Substitutions in a minibinder against an N-acetyltransferase domain-containing protein

The target is an N-acetyltransferase domain-containing protein from Planctomycetota.

Target sequence: MRPRLWPDHQLQMSGVRGLPKDLQPDRRGITMTEPTIRLADLETNDDLKAVIELIAEFKALDGEELTWPQRLGLADQLRRMAAFVLLAIRDDSVIGMLIAQRTMGSFTGLPSCNVHDLYLVEDARQGGLGTRMMTACADQARAMGCGKITLEVNADNTPALALYRSLGFDVPEGSVEGAGPQGATYYVKCPLD

Starting binder: MIYNPNREFDALYEMFDYLLDALQSKRQELRAAGDGDEAERKTQAFLRELQRKAARVERRLRQ

A model of the two together, with the target as the first chain:
Amino acid sequence: MRPRLWPDHQLQMSGVRGLPKDLQPDRRGITMTEPTIRLADLETNDDLKAVIELIAEFKALDGEELTWPQRLGLADQLRRMAAFVLLAIRDDSVIGMLIAQRTMGSFTGLPSCNVHDLYLVEDARQGGLGTRMMTACADQARAMGCGKITLEVNADNTPALALYRSLGFDVPEGSVEGAGPQGATYYVKCPLD
Amino acid sequence: MIYNPNREFDALYEMFDYLLDALQSKRQELRAAGDGDEAERKTQAFLRELQRKAARVERRLRQ
Repeated sequence: MRPRLWPDHQLQMSGVRGLPKDLQPDRRGITMTEPTIRLADLETNDDLKAVIELIAEFKALDGEELTWPQRLGLADQLRRMAAFVLLAIRDDSVIGMLIAQRTMGSFTGLPSCNVHDLYLVEDARQGGLGTRMMTACADQARAMGCGKITLEVNADNTPALALYRSLGFDVPEGSVEGAGPQGATYYVKCPLD
Repeated sequence: MIYNPNREFDALYEMFDYLLDALQSKRQELRAAGDGDEAERKTQAFLRELQRKAARVERRLRQ
């Protein structure tokens, strides 16, 4: 199963697409603690559990439960895969994650960095944190020798498509201005220098 | 710093630590004792046993 990064909302807002409450000129004039971003240490139970509980929270938005046997299976996968996780942290709370993995780059001879999941809790979706997470992912991917970042995004997820276009991904022309077909996904790429 | 607003999740969450530690310890033990492929197969069998145990505990807590 491939989790969706921004499946049904502008940055996980409830039920409605295209209404960018978190994209308004926000209350940035109000002092807020700036989130930090770091690599998860998946050999520690604390970081591993934080990732799994964010996955569980993400599935719950779709009305699905992550069972405890499934949590164990995910923990094992995360420790055995060639993957990295970035955590977003504010006031000692984990408020977001990006899960990525190296994949083969057959045309360039350089691996690709595939973003499998990007999830931010609802009250963390303001202030450009998604951009910061993707930028940190690009930095990590470059350090690992990757030639590009890749991801899949639902064709009807216009807020995510707008974000990815602003970051240099090859989103389809017109896809941000009008929702794509329901049930379709786009595979999009961004070269790394 | 895992967010958990539900008391019943606290009990399952403490069980999670025990299960993660058990799996990691078993993997290390099996790797030290022999063939890497066999050790991994045995570790996966142990994971399935832990998953069955977790399923039973989860069912009890929901009753």

All structures and binding effects here are computed predictions, not experimental measurements.

Problem: Binder Glu58, in helix 2, lies against target Thr67 and Trp68 and hydrogen-bonds to the Trp68 backbone. Is the Glu58Lys candidate predicted to hold on as well as the starting design?

Solution: No, far less well, and no reliable bound arrangement emerges. Lysine cannot accept a hydrogen bond as glutamate does, which may explain the loss.

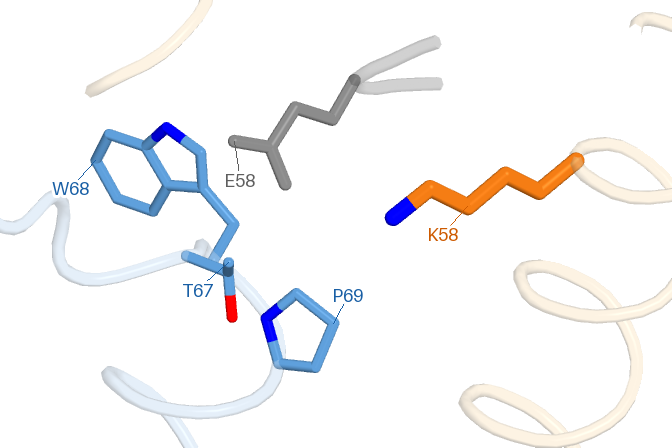
Glu58Lys overlaid on the earlier pose near target Thr67, Trp68 and Pro69, with the old side chain gray, the new orange and target residues blue. Dashes in these pictures mark polar contacts in a single prediction; the description keeps to bonds found in a majority of the models.

Problem: Binder Leu19 rests on target Leu72, while binder Leu50 and Ala55 graze target Leu72 and Pro69, respectively. Classify the predicted effect of Leu19Ile+Leu50Val+Ala55Met on binding as increased, decreased or unchanged.

Solution: Greatly decreased, with the binder's placement uncertain. Beta-branched side chains may fit poorly around Leu72, but no single substitution can be blamed.

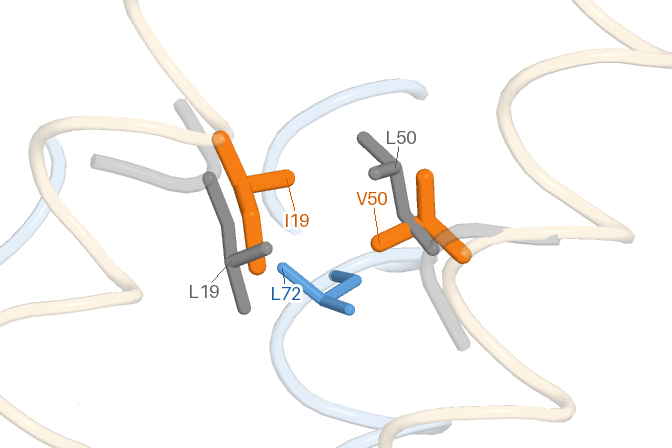
Leu19Ile and Leu50Val beside target Leu72.

Problem: Binder Glu40, in helix 2, forms a salt bridge with target Arg80. Would Glu40Asp hurt predicted binding?

Solution: Yes, badly, and the model finds no convincing complex. Aspartate keeps the charge but is shorter, so reach probably matters.

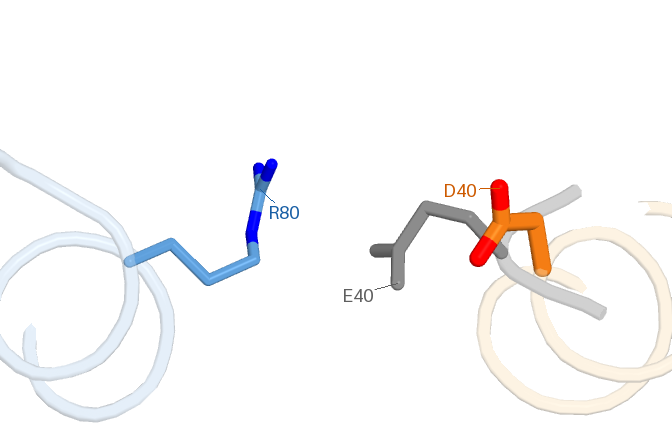
Glu40Asp overlaid on the earlier pose near target Arg80.

Problem: Binder Leu12, in helix 1, leans on target Trp68. Is the Leu12Val candidate predicted to bind more tightly or more loosely than the best design so far?

Solution: Neither; it binds about as well. Valine still meets Trp68, and binder Leu50 settles against target Leu72. A smaller hydrophobic group seems sufficient, but Leu12 stays.

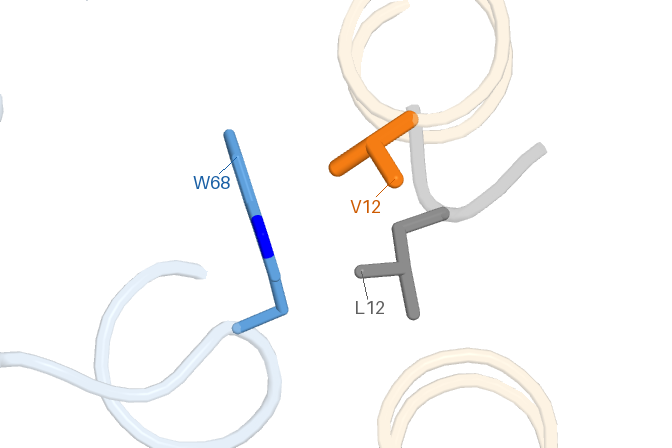
Leu12Val beside target Trp68.

Problem: Binder Asp37, in helix 2, has no lasting contact with the target. Is the Asp37Glu candidate expected to hold on as well as before?

Solution: Yes, about as well. Glutamate also stays clear of the target, which likely explains the indifference. The starting design remains the best so far.

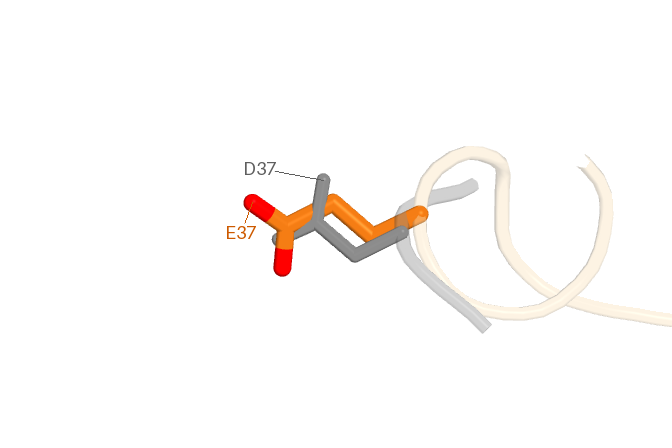
Asp37Glu, with no target residue near enough to draw.

Problem: Binder Tyr13 contacts target Lys49 and Trp68. Binder Arg27 pairs with target Asp76 and lies against the like-charged Arg80, and binder Arg62 brushes target Glu65. Classify the predicted effect of Tyr13Thr+Arg27Tyr+Arg62Gln on binding.

Solution: Greatly decreased, with no dependable binding position. Losing the Asp76 salt bridge is one plausible cause, though the substitutions cannot be separated.

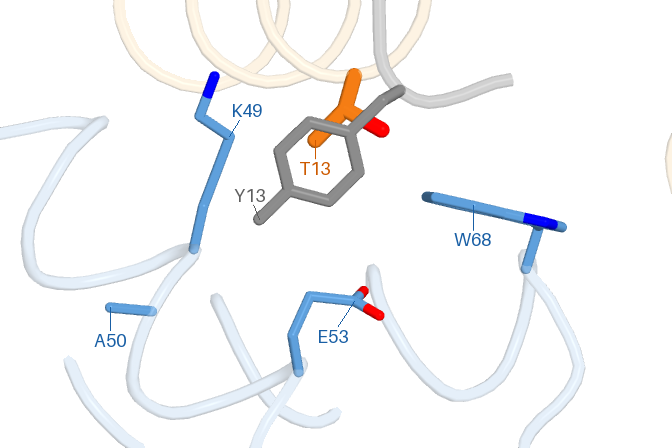
Tyr13Thr overlaid on the earlier pose near target Lys49, Glu53 and Trp68.

Problem: Binder Gln24, in helix 1, hydrogen-bonds to target Glu43, while binder Ala11 and Arg56 make no steady target contact. Would Ala11Ser+Gln24Glu+Arg56Glu hurt predicted binding?

Solution: No, it should help greatly, and this becomes the best design so far. Glu24 forms a salt bridge with target Arg79 despite sitting near the acidic Glu43, and binder Met15 now meets target Trp68. Ser11 and Glu56 stay off the interface. The bridge or the more negative overall charge may help, but the credit belongs to the set.

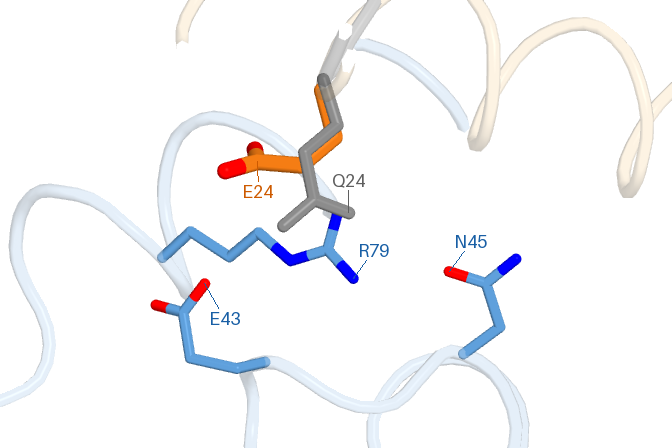
Gln24Glu near target Glu43, Asn45 and Arg79.

Problem: Binder Gln44, in helix 2, hydrogen-bonds to target Asp76. Does Gln44Met make predicted binding tighter or looser than in the new best design?

Solution: Neither, so Gln44 stays. Methionine only skims target Asp76 and Arg80, and binder Leu20 loses touch with target Lys49. The hydrogen bond appears dispensable.

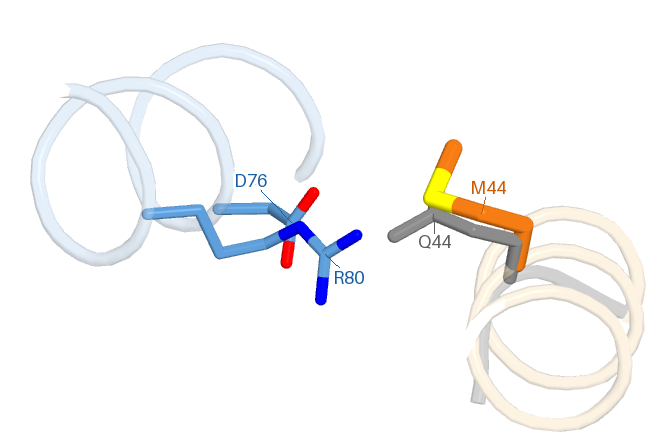
Gln44Met near target Asp76 and Arg80.

Problem: Binder Asp21 hydrogen-bonds to target Asn45, binder Arg27 pairs with target Asp76, and binder Ala55 grazes target Pro69. Is the Asp21Gln+Arg27Tyr+Ala55Met candidate predicted to hold on as well as before?

Solution: No, less well. Gln21 only brushes Asn45, Tyr27 hydrogen-bonds to Asp76 and lies against it and target Arg79, and Met55 rests on Pro69. The added packing may not repay the lost polar pairings.

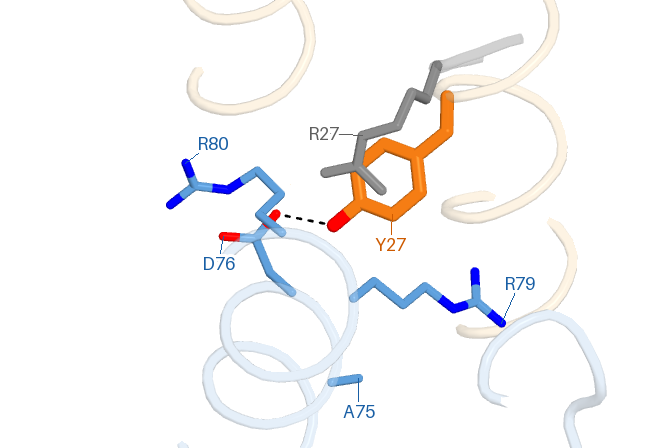
Arg27Tyr near target Asp76, Arg79 and Arg80.

Problem: In the best design so far, binder Tyr13, in helix 1, sits against target Trp68. Classify the predicted effect of Tyr13Glu on binding.

Solution: Increased, and Glu13 is carried forward. It only lightly touches target Lys49 and Trp68, and binder Ala54 loses its Trp68 contact, so packing does not explain the gain. A negative charge near Lys49 may be favorable, although no salt bridge from Glu13 appears.

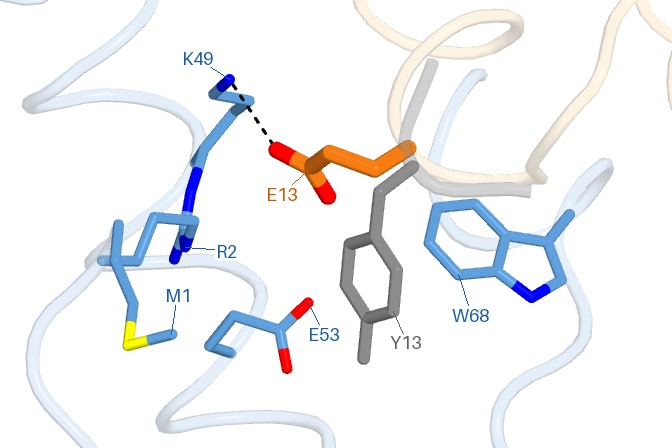
Tyr13Glu near target Arg2, Lys49, Glu53 and Trp68.

Problem: Binder Arg62, at the end of helix 2, now forms a salt bridge with target Glu65. Would Arg62Gln hurt predicted binding?

Solution: No, there is likely no real effect, and Arg62 stays. Glutamine makes no lasting target contact, suggesting that this peripheral bridge contributes little.

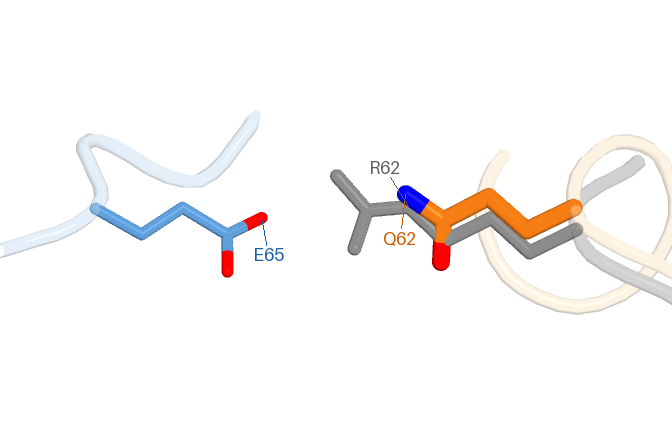
Arg62Gln near target Glu65.

Problem: Binder Phe16, in helix 1, nestles among target Lys49, Ile52, Trp68, Arg71 and Leu72. Binder Asp21 hydrogen-bonds to target Asn45, and binder Ala54 touches target Pro69. Is Phe16Glu+Asp21Asn+Ala54Val predicted to bind more tightly or more loosely than the best design so far?

Solution: Much more loosely. Glu16 keeps only Lys49 and Trp68, and binder Met15 leaves Trp68. Asn21 retains the hydrogen bond, while Val54 reaches Trp68, Pro69 and Leu72. Replacing a ring with a charge in a largely hydrophobic pocket is the likeliest cause, though it is not tested alone.

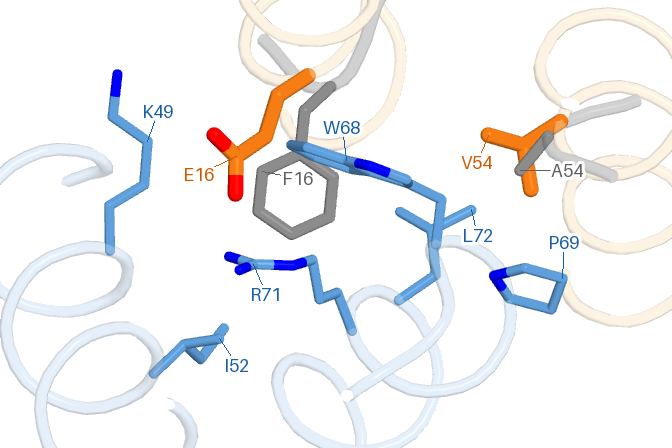
Phe16Glu and Ala54Val among target Lys49, Ile52, Trp68, Pro69, Arg71 and Leu72.

Problem: Binder Asp17 pairs with target Lys49, and binder Gln44 hydrogen-bonds to target Asp76. Binder Gln51 lies against target Pro69 and Leu72 and hydrogen-bonds to the Pro69 backbone. Is the Asp17Lys+Gln44His+Gln51Arg candidate expected to hold on as well as before?

Solution: No, far less well, and no trustworthy complex is modelled. Lys17 could repel Lys49 and Arg51 could crowd its site, but their shares are unknown.

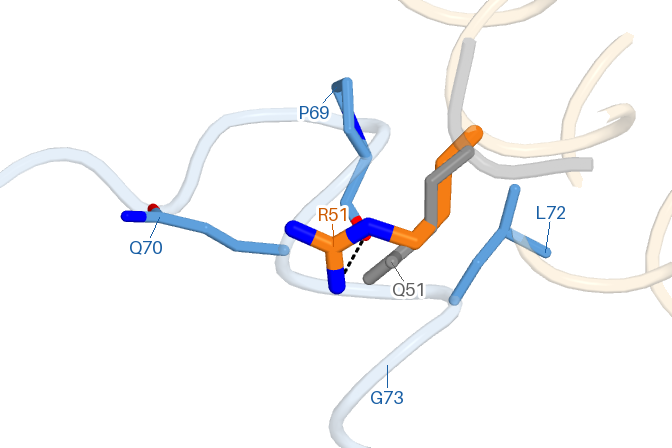
Gln51Arg near target Pro69, Gln70, Leu72 and Gly73.

Problem: Binder Ala54, in helix 2, touches target Pro69. Classify the predicted effect of Ala54Tyr on binding.

Solution: Essentially unchanged, so Ala54 stays. Tyrosine spreads over target Trp68, Pro69 and Leu72. Helix 1 contacts also shift: binder Leu23 gains target Asp76, binder Leu20 trades target Lys49 for Arg79, and binder Met15 loses Trp68. Gains and losses may cancel.

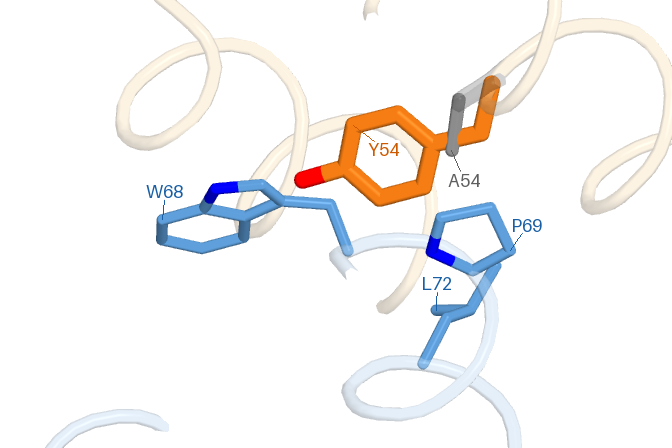
Ala54Tyr beside target Trp68, Pro69 and Leu72.

Problem: Binder Glu40 bridges to target Arg80 while lying near the like-charged target Asp76. Would Glu40Arg hurt predicted binding?

Solution: Yes, severely, leaving the binder without a credible position. Arginine might suit Asp76 but would repel Arg80. Together with the aspartate result, this suggests that both negative charge and length matter.

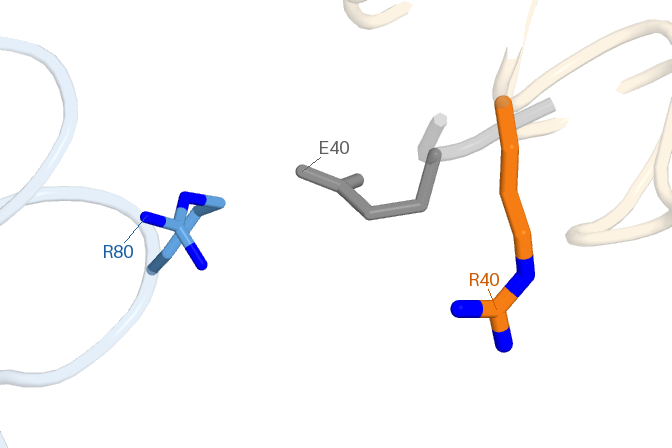
Glu40Arg overlaid on the earlier pose near target Arg80.

Problem: Binder Glu13 lightly touches target Lys49 and Trp68. Does Glu13Phe make predicted binding tighter or looser than in the best design so far?

Solution: Looser, even though phenylalanine rests on Trp68 and binder Asp17 gains packing against Lys49. Both tyrosine and phenylalanine trail glutamate, so this site seems to prefer an acid to a ring.

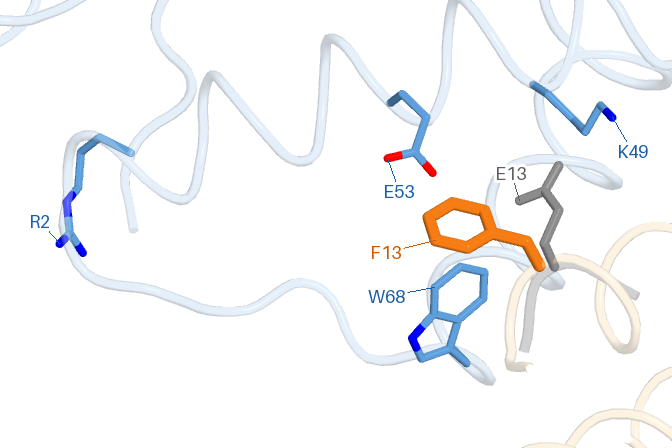
Glu13Phe near target Arg2, Lys49, Glu53 and Trp68.

Problem: Binder Phe16 fills the pocket lined by target Lys49, Ile52, Trp68, Arg71 and Leu72. Binder Arg27 and Arg62 pair with target Asp76 and Glu65, respectively. Is the Phe16Ile+Arg27Glu+Arg62Asn candidate predicted to hold on as well as before?

Solution: No, less well. Ile16 reaches only Trp68 and Leu72, Glu27 pairs with target Arg79 instead, and Asn62 makes no steady contact. Since Arg62Gln changes little, the underfilled pocket or the lost Asp76 bridge is the more probable cause.

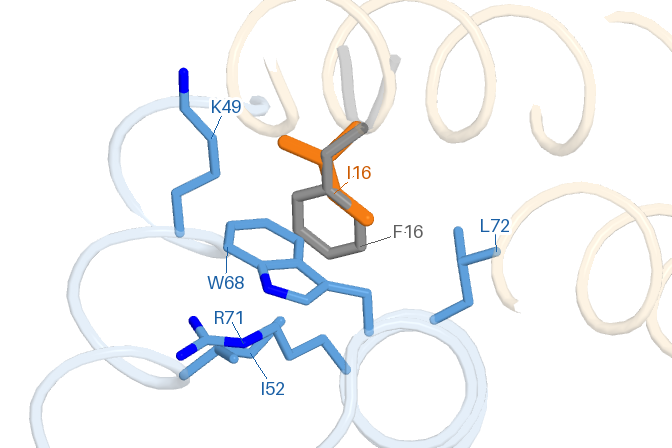
Phe16Ile among target Lys49, Ile52, Trp68, Arg71 and Leu72.

Problem: Binder Gln51, in helix 2, hydrogen-bonds to the backbone of target Pro69 and lies against Pro69 and Leu72. Classify the predicted effect of Gln51Asn on binding.

Solution: Greatly decreased. Asparagine still touches Pro69 but loses the hydrogen bond and Leu72, and a new contact between binder Ala54 and target Trp68 does not compensate. The amide apparently needs glutamine's length.

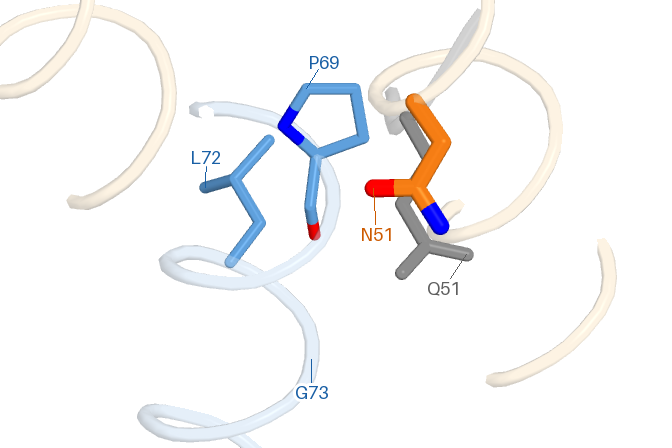
Gln51Asn near target Pro69, Leu72 and Gly73.

The best design overall carries Ala11Ser+Tyr13Glu+Gln24Glu+Arg56Glu. It is predicted to bind far better than the starting design, with a confidently modelled interface.

Final binder: MIYNPNREFDSLEEMFDYLLDALESKRQELRAAGDGDEAERKTQAFLRELQRKAAEVERRLRQ

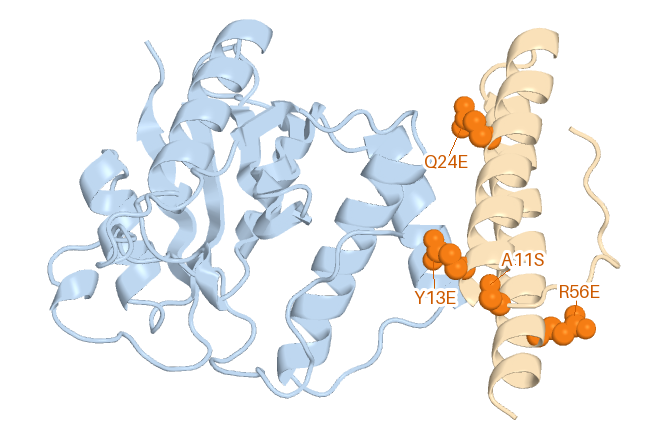
The final complex, with the target pale blue, the binder pale orange and side chains that differ from the start as orange spheres.

The predictions favor a hydrophobic center on target Trp68 and Leu72, made by binder Phe16 with Leu12, Met15, Leu19, Leu20 and Leu47 around it. A large aromatic side chain looks best at binder position 16, although it is only ever changed alongside others.

The clearest polar preferences in the binder are Glu40 for target Arg80, Gln51 for the target Pro69 backbone, Glu58 for the target Trp68 backbone, and Glu13 near target Lys49. Combined substitutions give weaker support for keeping binder Asp17 opposite target Lys49 and binder Arg27 opposite target Asp76. Ser11, Glu24 and Glu56 are favored as a set, though the bridge from Glu24 to target Arg79 does not persist in the final model.

Binder positions 12, 37, 44, 54 and 62 tolerate the single substitutions tried, without gain. The predictions argue against shortening binder residues 40 or 51, placing a positive charge at 40 or 58, or returning an aromatic ring to 13.